# Designing a minibinder for Oxygen-regulated protein 1

The target is the doublecortin domain of human Oxygen-regulated protein 1.

Target sequence: KRISFYKSGDPQFGGVRVVVNPRSFKSFDALLDNLSRKVPLPFGVRNISTPRGRHSITRLEELEDGESYLCSHGRKVQPVDLD

Starting binder: SMRERRAARLIARGKRLLDQLEAASGERAERIVRRLNRIFDELRKLGEPEIAKIGEEIVEEIIEAAQ

A model of the two together, with the target as the first chain:
Amino acid sequence: KRISFYKSGDPQFGGVRVVVNPRSFKSFDALLDNLSRKVPLPFGVRNISTPRGRHSITRLEELEDGESYLCSHGRKVQPVDLD
Amino acid sequence: SMRERRAARLIARGKRLLDQLEAASGERAERIVRRLNRIFDELRKLGEPEIAKIGEEIVEEIIEAAQ
């Protein structure tokens, strides 16, 4: 799956595209660690949510190919207009 | 700058403690929270009150999720 990740509350951040499959990441925490190196947030990326911030993603299988998600420091998410 | 580097080290230490807090309970969790609060106080002294507030919010979320 090719998935785009953006930074919560920061429309200036252009996002990162990450290939997510079992060979790339063995766990959801491994994905968060990788994103923490790419998306600048204090204390790392600790939450991933749908673009409107309504649903937190907690498992790799919940991610859908070609979709965009928000990275945030917690469950309080500032939505970003991704189109 | 020396201040920016010191703040970066505190933030990195804070991240490690937050990760440990997610796996902790009881007295260990209480000790980790006290250490985190000292880090947040130091960040405020270094001029990073917004980052300290973010850290405190993360602590509250971890604690609420454990209830």
């Amino acid at each position: 799956k090719r998935i785009s990740f953006y930074k919560s509350g920061d429309p200036q951040f252009g996002g990162v595209r990450v290939v997510v499959n079992p060979r790339s990441f063995k766990s959801f925490d491994a994905l968060l660690d990788n994103l923490s190196r790419k998306v600048p947030l204090p204390f790392g990326v600790r939450n991933i949510s749908t673009p409107r911030g309504r649903h937190s993603i907690t498992r790799l299988e919940e991610l859908e190919d070609g979709e965009s998600y928000l990275c945030s420091h917690g469950r309080k998410v500032q939505p970003v207009d991704l189109d | 700058s020396m201040r920016e580097r010191r703040a970066a080290r505190l933030i990195a230490r804070g991240k490690r403690l937050l990760d440990q807090l997610e796996a902790a309970s009881g007295e260990r969790a209480e000790r980790i929270v006290r250490r985190l609060n000292r880090i947040f106080d130091e960040l405020r002294k270094l001029g990073e009150p917004e980052i300290a507030k973010i850290g405190e919010e993360i602590v509250e979320e971890i604690i609420e999720a454990a209830q």

All structures and binding outcomes here are computed predictions, not measurements.

## Around target Phe43 and Arg46

Mutant 1 combines Ile11Val, Gly14Tyr and Ile51Met. Binder Ile11 rests against target Phe43, Gly14 grazes that ring, and Ile51 meets target Pro42 and Phe43. If the budget covers only variants that improve binding, does this one qualify?

Result: It doesn't; predicted binding falls sharply, and no reliable bound structure emerges. Crowding near Phe43 is plausible, but the three swaps cannot be separated here. The starting design remains the parent, on which the next mutant is built.

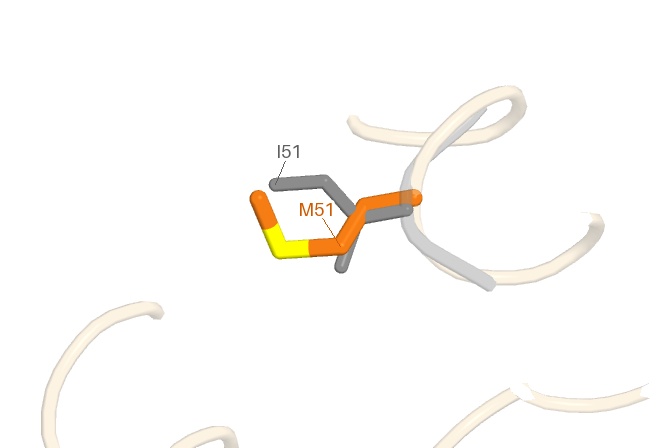
Ile51Met, with the old binder overlaid on the new pose, the old side chain gray and the new one orange; target residues, blue in close-ups, are too distant to draw here. Here and below, any dashes link polar atoms that lie close in one sampled model; the text follows the consensus of the predictions, so the two can differ.

Mutant 2 carries Asp19Asn, Arg38Lys and Ile54Met. Binder Asp19 forms a salt bridge with target Arg46, binder Arg38 has no steady partner, and binder Ile54 touches target Phe43 and His73. Would you expect these swaps to help the binder engage?

Result: Yes, they are predicted to help, and this becomes the parent. Asn19 only brushes Arg46, binder Lys38 stays out of steady contact, and Met54 adds target Pro42. Binder Ile11 also reaches Pro42, while binder Glu57 gains a hydrogen bond to target His73 and contact with target Lys76. Binder Lys15 leaves target Gly44 and the like charge of Arg46, and binder Phe40 loosens from Phe43. The gains may outweigh the lost salt bridge, though no single swap can take credit.

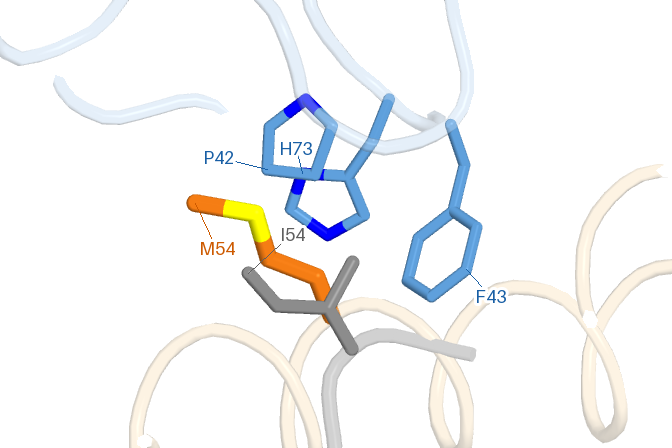
Ile54Met beside target Pro42, Phe43 and His73.

Mutant 3 pairs Lys15Trp with Met54Gln. Binder Lys15 touches target Phe43, and Met54 touches target Pro42, Phe43 and His73. Does this variant lose affinity?

Result: No, it gains slightly in predicted affinity, and both swaps pass into the parent. Trp15 spreads across target Ser36, Phe43 and Gly44, while Gln54 keeps Pro42 and His73 but gives up Phe43. Either swap could account for the small gain.

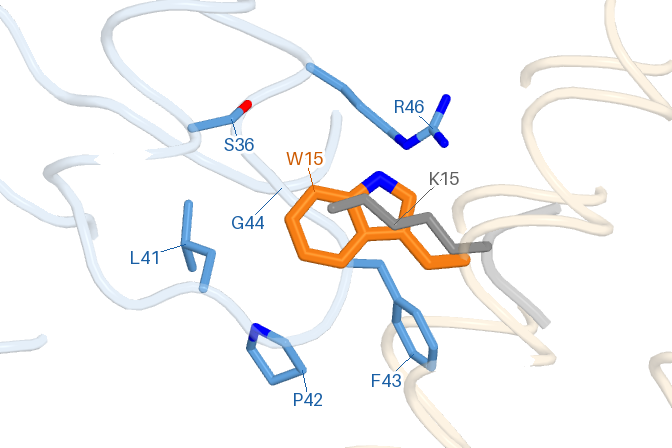
Lys15Trp near target Ser36, Phe43, Gly44 and Arg46.

Mutant 4 is Ile51Met alone. Ile51, in the binder's third helix, sits against target Pro42 and Phe43. Does binding survive this swap intact?

Result: No, predicted binding weakens greatly, and the parent stays. The binder cannot be placed with confidence. Both side chains are hydrophobic, so isoleucine's compact, branched shape probably matters. This swap alone could have been enough to sink mutant 1.

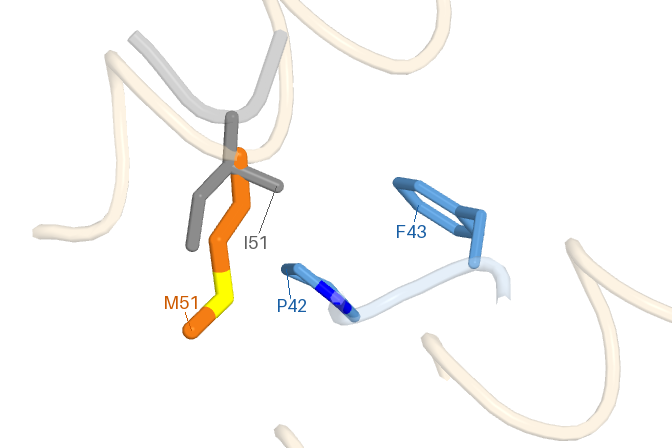
Ile51Met beside target Pro42 and Phe43.

Mutant 5 is Trp15Lys, in the binder's first helix, where tryptophan covers target Ser36, Phe43 and Gly44. If the parent acquires this swap, which way does binding move?

Result: Probably nowhere; the prediction stays about flat, and the parent keeps Trp15. Lys15 touches only Phe43, so tryptophan's extra contacts seem to add little. This hints that Gln54 contributes to mutant 3's slight gain.

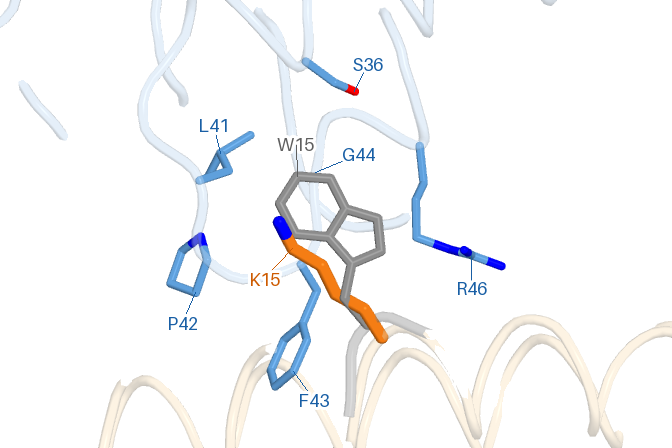
Trp15Lys near target Ser36, Phe43, Gly44 and Arg46.

## The binder's third helix and the target's His73 loop

Mutant 6 shortens two binder side chains through Gln54Asn and Glu61Asp. Gln54 touches target Pro42 and His73. Glu61 lies against target Gly74 and Arg75, forming a salt bridge with that arginine and a hydrogen bond to its backbone. With a budget only for improved binding, does this pair qualify?

Result: It doesn't; computed binding drops steeply, and the parent stands. Asn54 retains only His73. Asp61 still touches and hydrogen-bonds to Arg75, but loses Gly74 and the salt bridge. Binder Glu64 also loses its bridge to Arg75, and binder Glu57 leaves target Lys76. New contacts, from binder Trp15 to the target's Phe43 backbone and from binder Leu18 to target Arg46, do not compensate. Reach probably matters at one or both swapped positions.

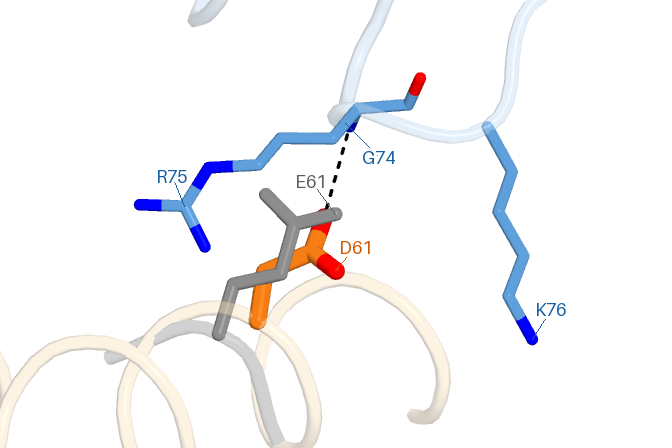
Glu61Asp beside target Gly74, Arg75 and Lys76.

Mutant 7 joins Ile58Trp to Glu61Asp. Binder Ile58 contacts target Phe43, Arg46 and His73, while Glu61 holds target Gly74 and Arg75. Would you expect this pair to help engagement?

Result: No, it is predicted to hinder engagement severely, and neither swap is kept. There is no dependable pose to inspect. Tryptophan may be too bulky here, but Asp61, shared with mutant 6, could also be responsible.

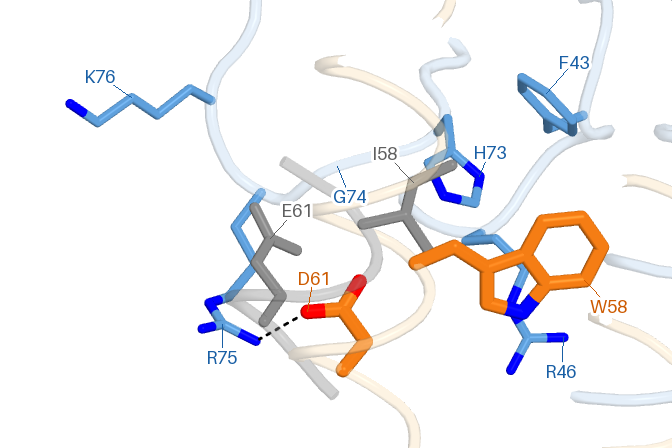
Ile58Trp and Glu61Asp among target Phe43, Arg46, His73, Gly74, Arg75 and Lys76.

Mutant 8 makes only Ile58Gln, replacing the binder side chain that meets target Phe43, Arg46 and His73. Does this variant lose affinity?

Result: Yes, the predicted loss is large, and the parent keeps Ile58. The bound arrangement becomes uncertain. A polar amide probably substitutes poorly for a hydrophobic side chain nestled among these three target residues.

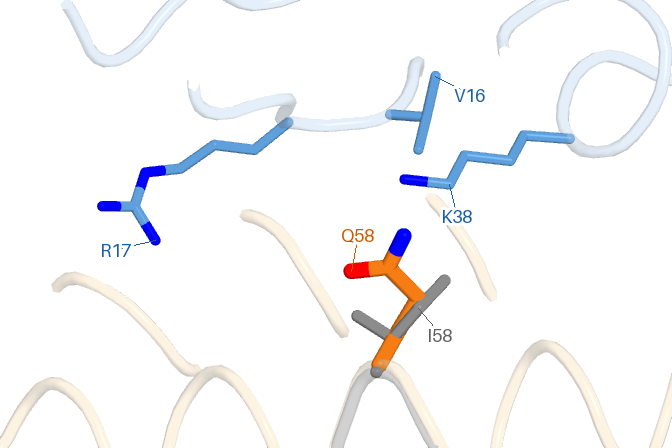
Ile58Gln, with the old binder overlaid on the new pose, near target Val16, Arg17 and Lys38.

## The binder's first helix and the target's Phe43 loop

Mutant 9 carries Trp15Asp, Phe40Leu and Gln54Leu. Binder Trp15 covers target Ser36, Phe43 and Gly44, binder Phe40 just grazes Phe43, and Gln54 meets target Pro42 and His73. Does binding come through intact?

Result: No, modelled binding is far weaker, with no trustworthy pose, so the parent is unchanged. Placing aspartate's charge against Phe43 may be costly, although either leucine could share the blame.

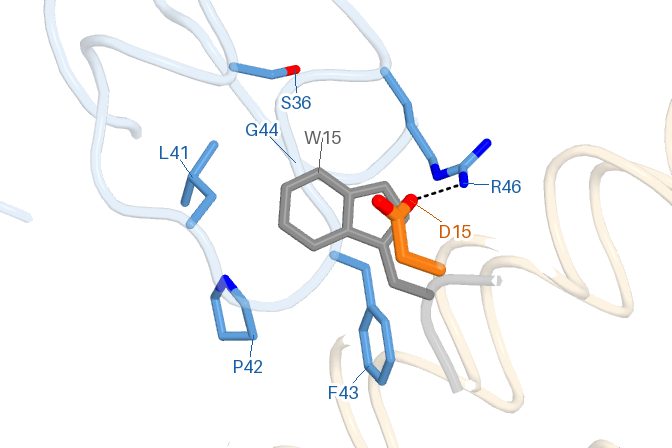
Trp15Asp near target Ser36, Phe43, Gly44 and Arg46.

Mutant 10 combines Arg3Trp, Trp15Lys and Gln54Met. Binder Arg3 makes no lasting target contact, Trp15 touches target Ser36, Phe43 and Gly44, and Gln54 touches target Pro42 and His73. If the parent takes all three, which way does binding move?

Result: Slightly downward, by prediction, so the parent stays. Trp3 finds no steady partner, Lys15 keeps only Phe43, and Met54 adds Phe43. Apart from Trp3, this is mutant 2 again, and the result fits a small preference for glutamine at 54 that the contacts do not explain.

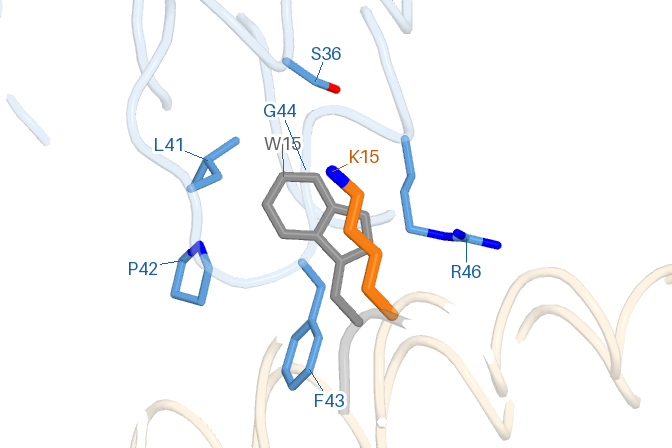
Trp15Lys with target Ser36, Pro42, Phe43 and Gly44.

Mutant 11 is Trp15Tyr, exchanging the binder's aromatic side chain over target Ser36, Phe43 and Gly44. If only improved binding earns a place in the budget, does it qualify?

Result: It qualifies; predicted binding goes up, and this becomes the parent. Tyr15 keeps Phe43 and Gly44 while letting go of Ser36. Its smaller ring may sit more comfortably against the loop, suggesting that fit matters more than coverage.

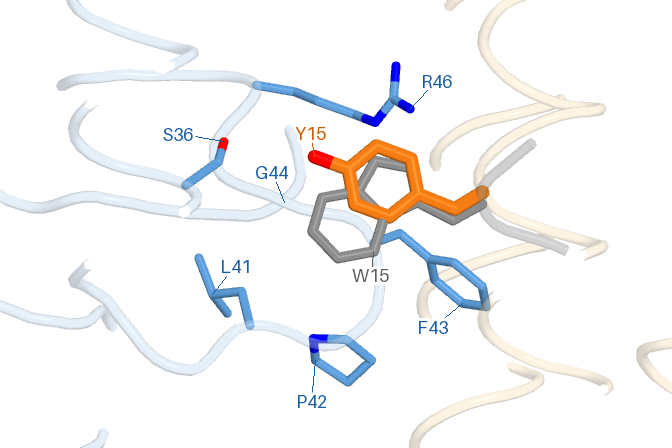
Trp15Tyr near target Ser36, Phe43, Gly44 and Arg46.

Mutant 12 carries Ile11Thr, Tyr15Lys and Gln54Ile. In this parent, Ile11 touches target Pro42 and Phe43, Tyr15 touches target Phe43 and Gly44, and Gln54 touches only target His73. Would you expect these swaps to help the binder engage?

Result: No, they are predicted to hinder it badly, and none is retained. Thr11 and Lys15 touch only Phe43, and Ile54 adds that ring to His73. Binder Glu57 loses its hydrogen bond to His73 and its contact with target Lys76. A looser hold on both target loops is a likely cause, though the swaps' shares are unknown.

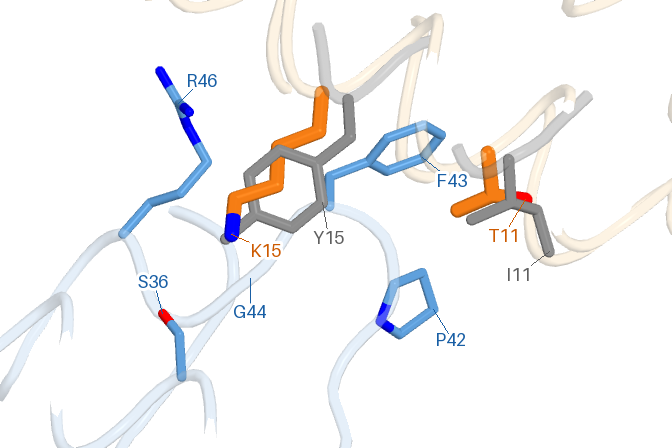
Tyr15Lys and Ile11Thr near target Pro42, Phe43 and Gly44.

Mutant 13 is Tyr15Met alone, replacing the binder ring that lies against target Phe43 and Gly44. Does this variant lose affinity?

Result: Yes, computed affinity falls a long way, and the parent keeps Tyr15. Met15 touches only Phe43. Binder Asn19 loses its hydrogen bond to target Arg46, and binder Phe40 comes away from Phe43. Tyrosine may therefore steady neighboring contacts in a way that flexible methionine cannot.

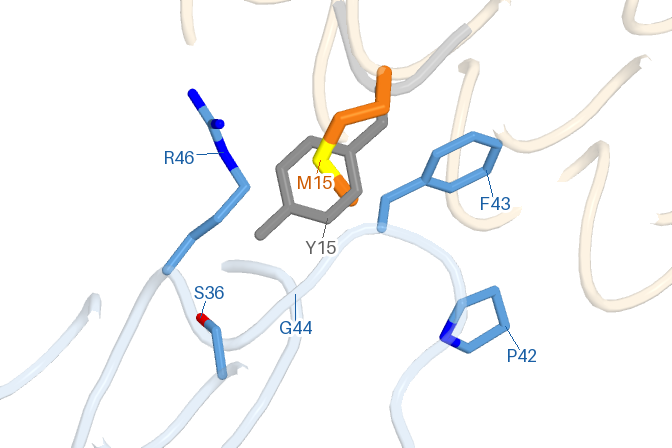
Tyr15Met near target Phe43, Gly44 and Arg46.

Mutant 14 combines Gly14Phe, Tyr15Leu and Leu18Asn. Binder Gly14 skims target Phe43, Leu18 presses against it, and Tyr15 meets both it and target Gly44. Does binding survive these swaps intact?

Result: No, predicted binding weakens drastically, and the parent stands. No convincing complex emerges. Added bulk at 14, the missing ring at 15 and polarity at 18 could each disturb the fit around Phe43.

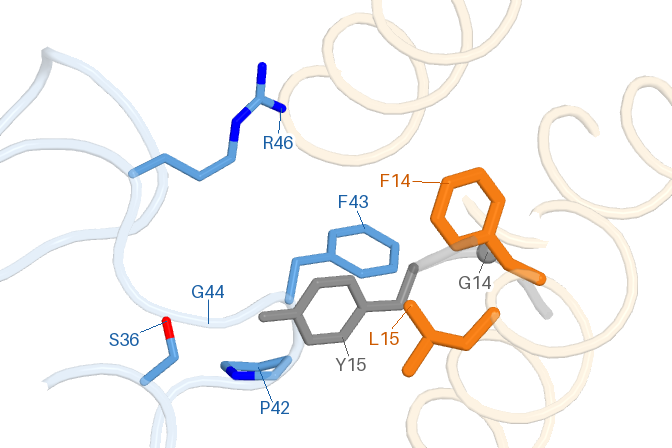
Tyr15Leu and Gly14Phe near target Pro42, Phe43 and Gly44.

## The whole interface

The best design is mutant 11, predicted to bind far better than the start, with a confidently modelled interface. It carries Lys15Tyr, Asp19Asn, Arg38Lys and Ile54Gln.

Final binder: SMRERRAARLIARGYRLLNQLEAASGERAERIVRRLNKIFDELRKLGEPEIAKQGEEIVEEIIEAAQ

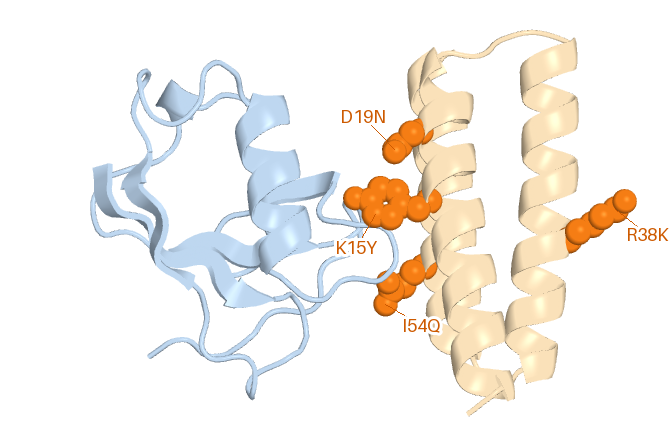
The final complex, with the target pale blue, the binder pale orange and side chains that differ from the start as orange spheres.

The predictions favor a close hydrophobic fit around target Phe43, supplied by binder Ile11, Tyr15, Leu18, Phe40, Ile51 and Ile58. Single swaps give the firmest guidance: tyrosine over tryptophan or methionine at 15, and branched isoleucine over methionine at 51 and glutamine at 58.

Beside this patch, they favor polar partners. Binder Asn19 hydrogen-bonds to target Arg46, and binder Glu22 forms a salt bridge with it. The binder's long Gln54, Glu57, Glu61 and Glu64 side chains reach the positively charged target loop from His73 to Lys76.

Large rings at binder positions 14 and 58, polar residues at 11 and 18, aspartate at 15, and shortening to Asn54 or Asp61 all appear only in mutants predicted to bind far worse. They look best avoided, although each is seen only alongside other swaps.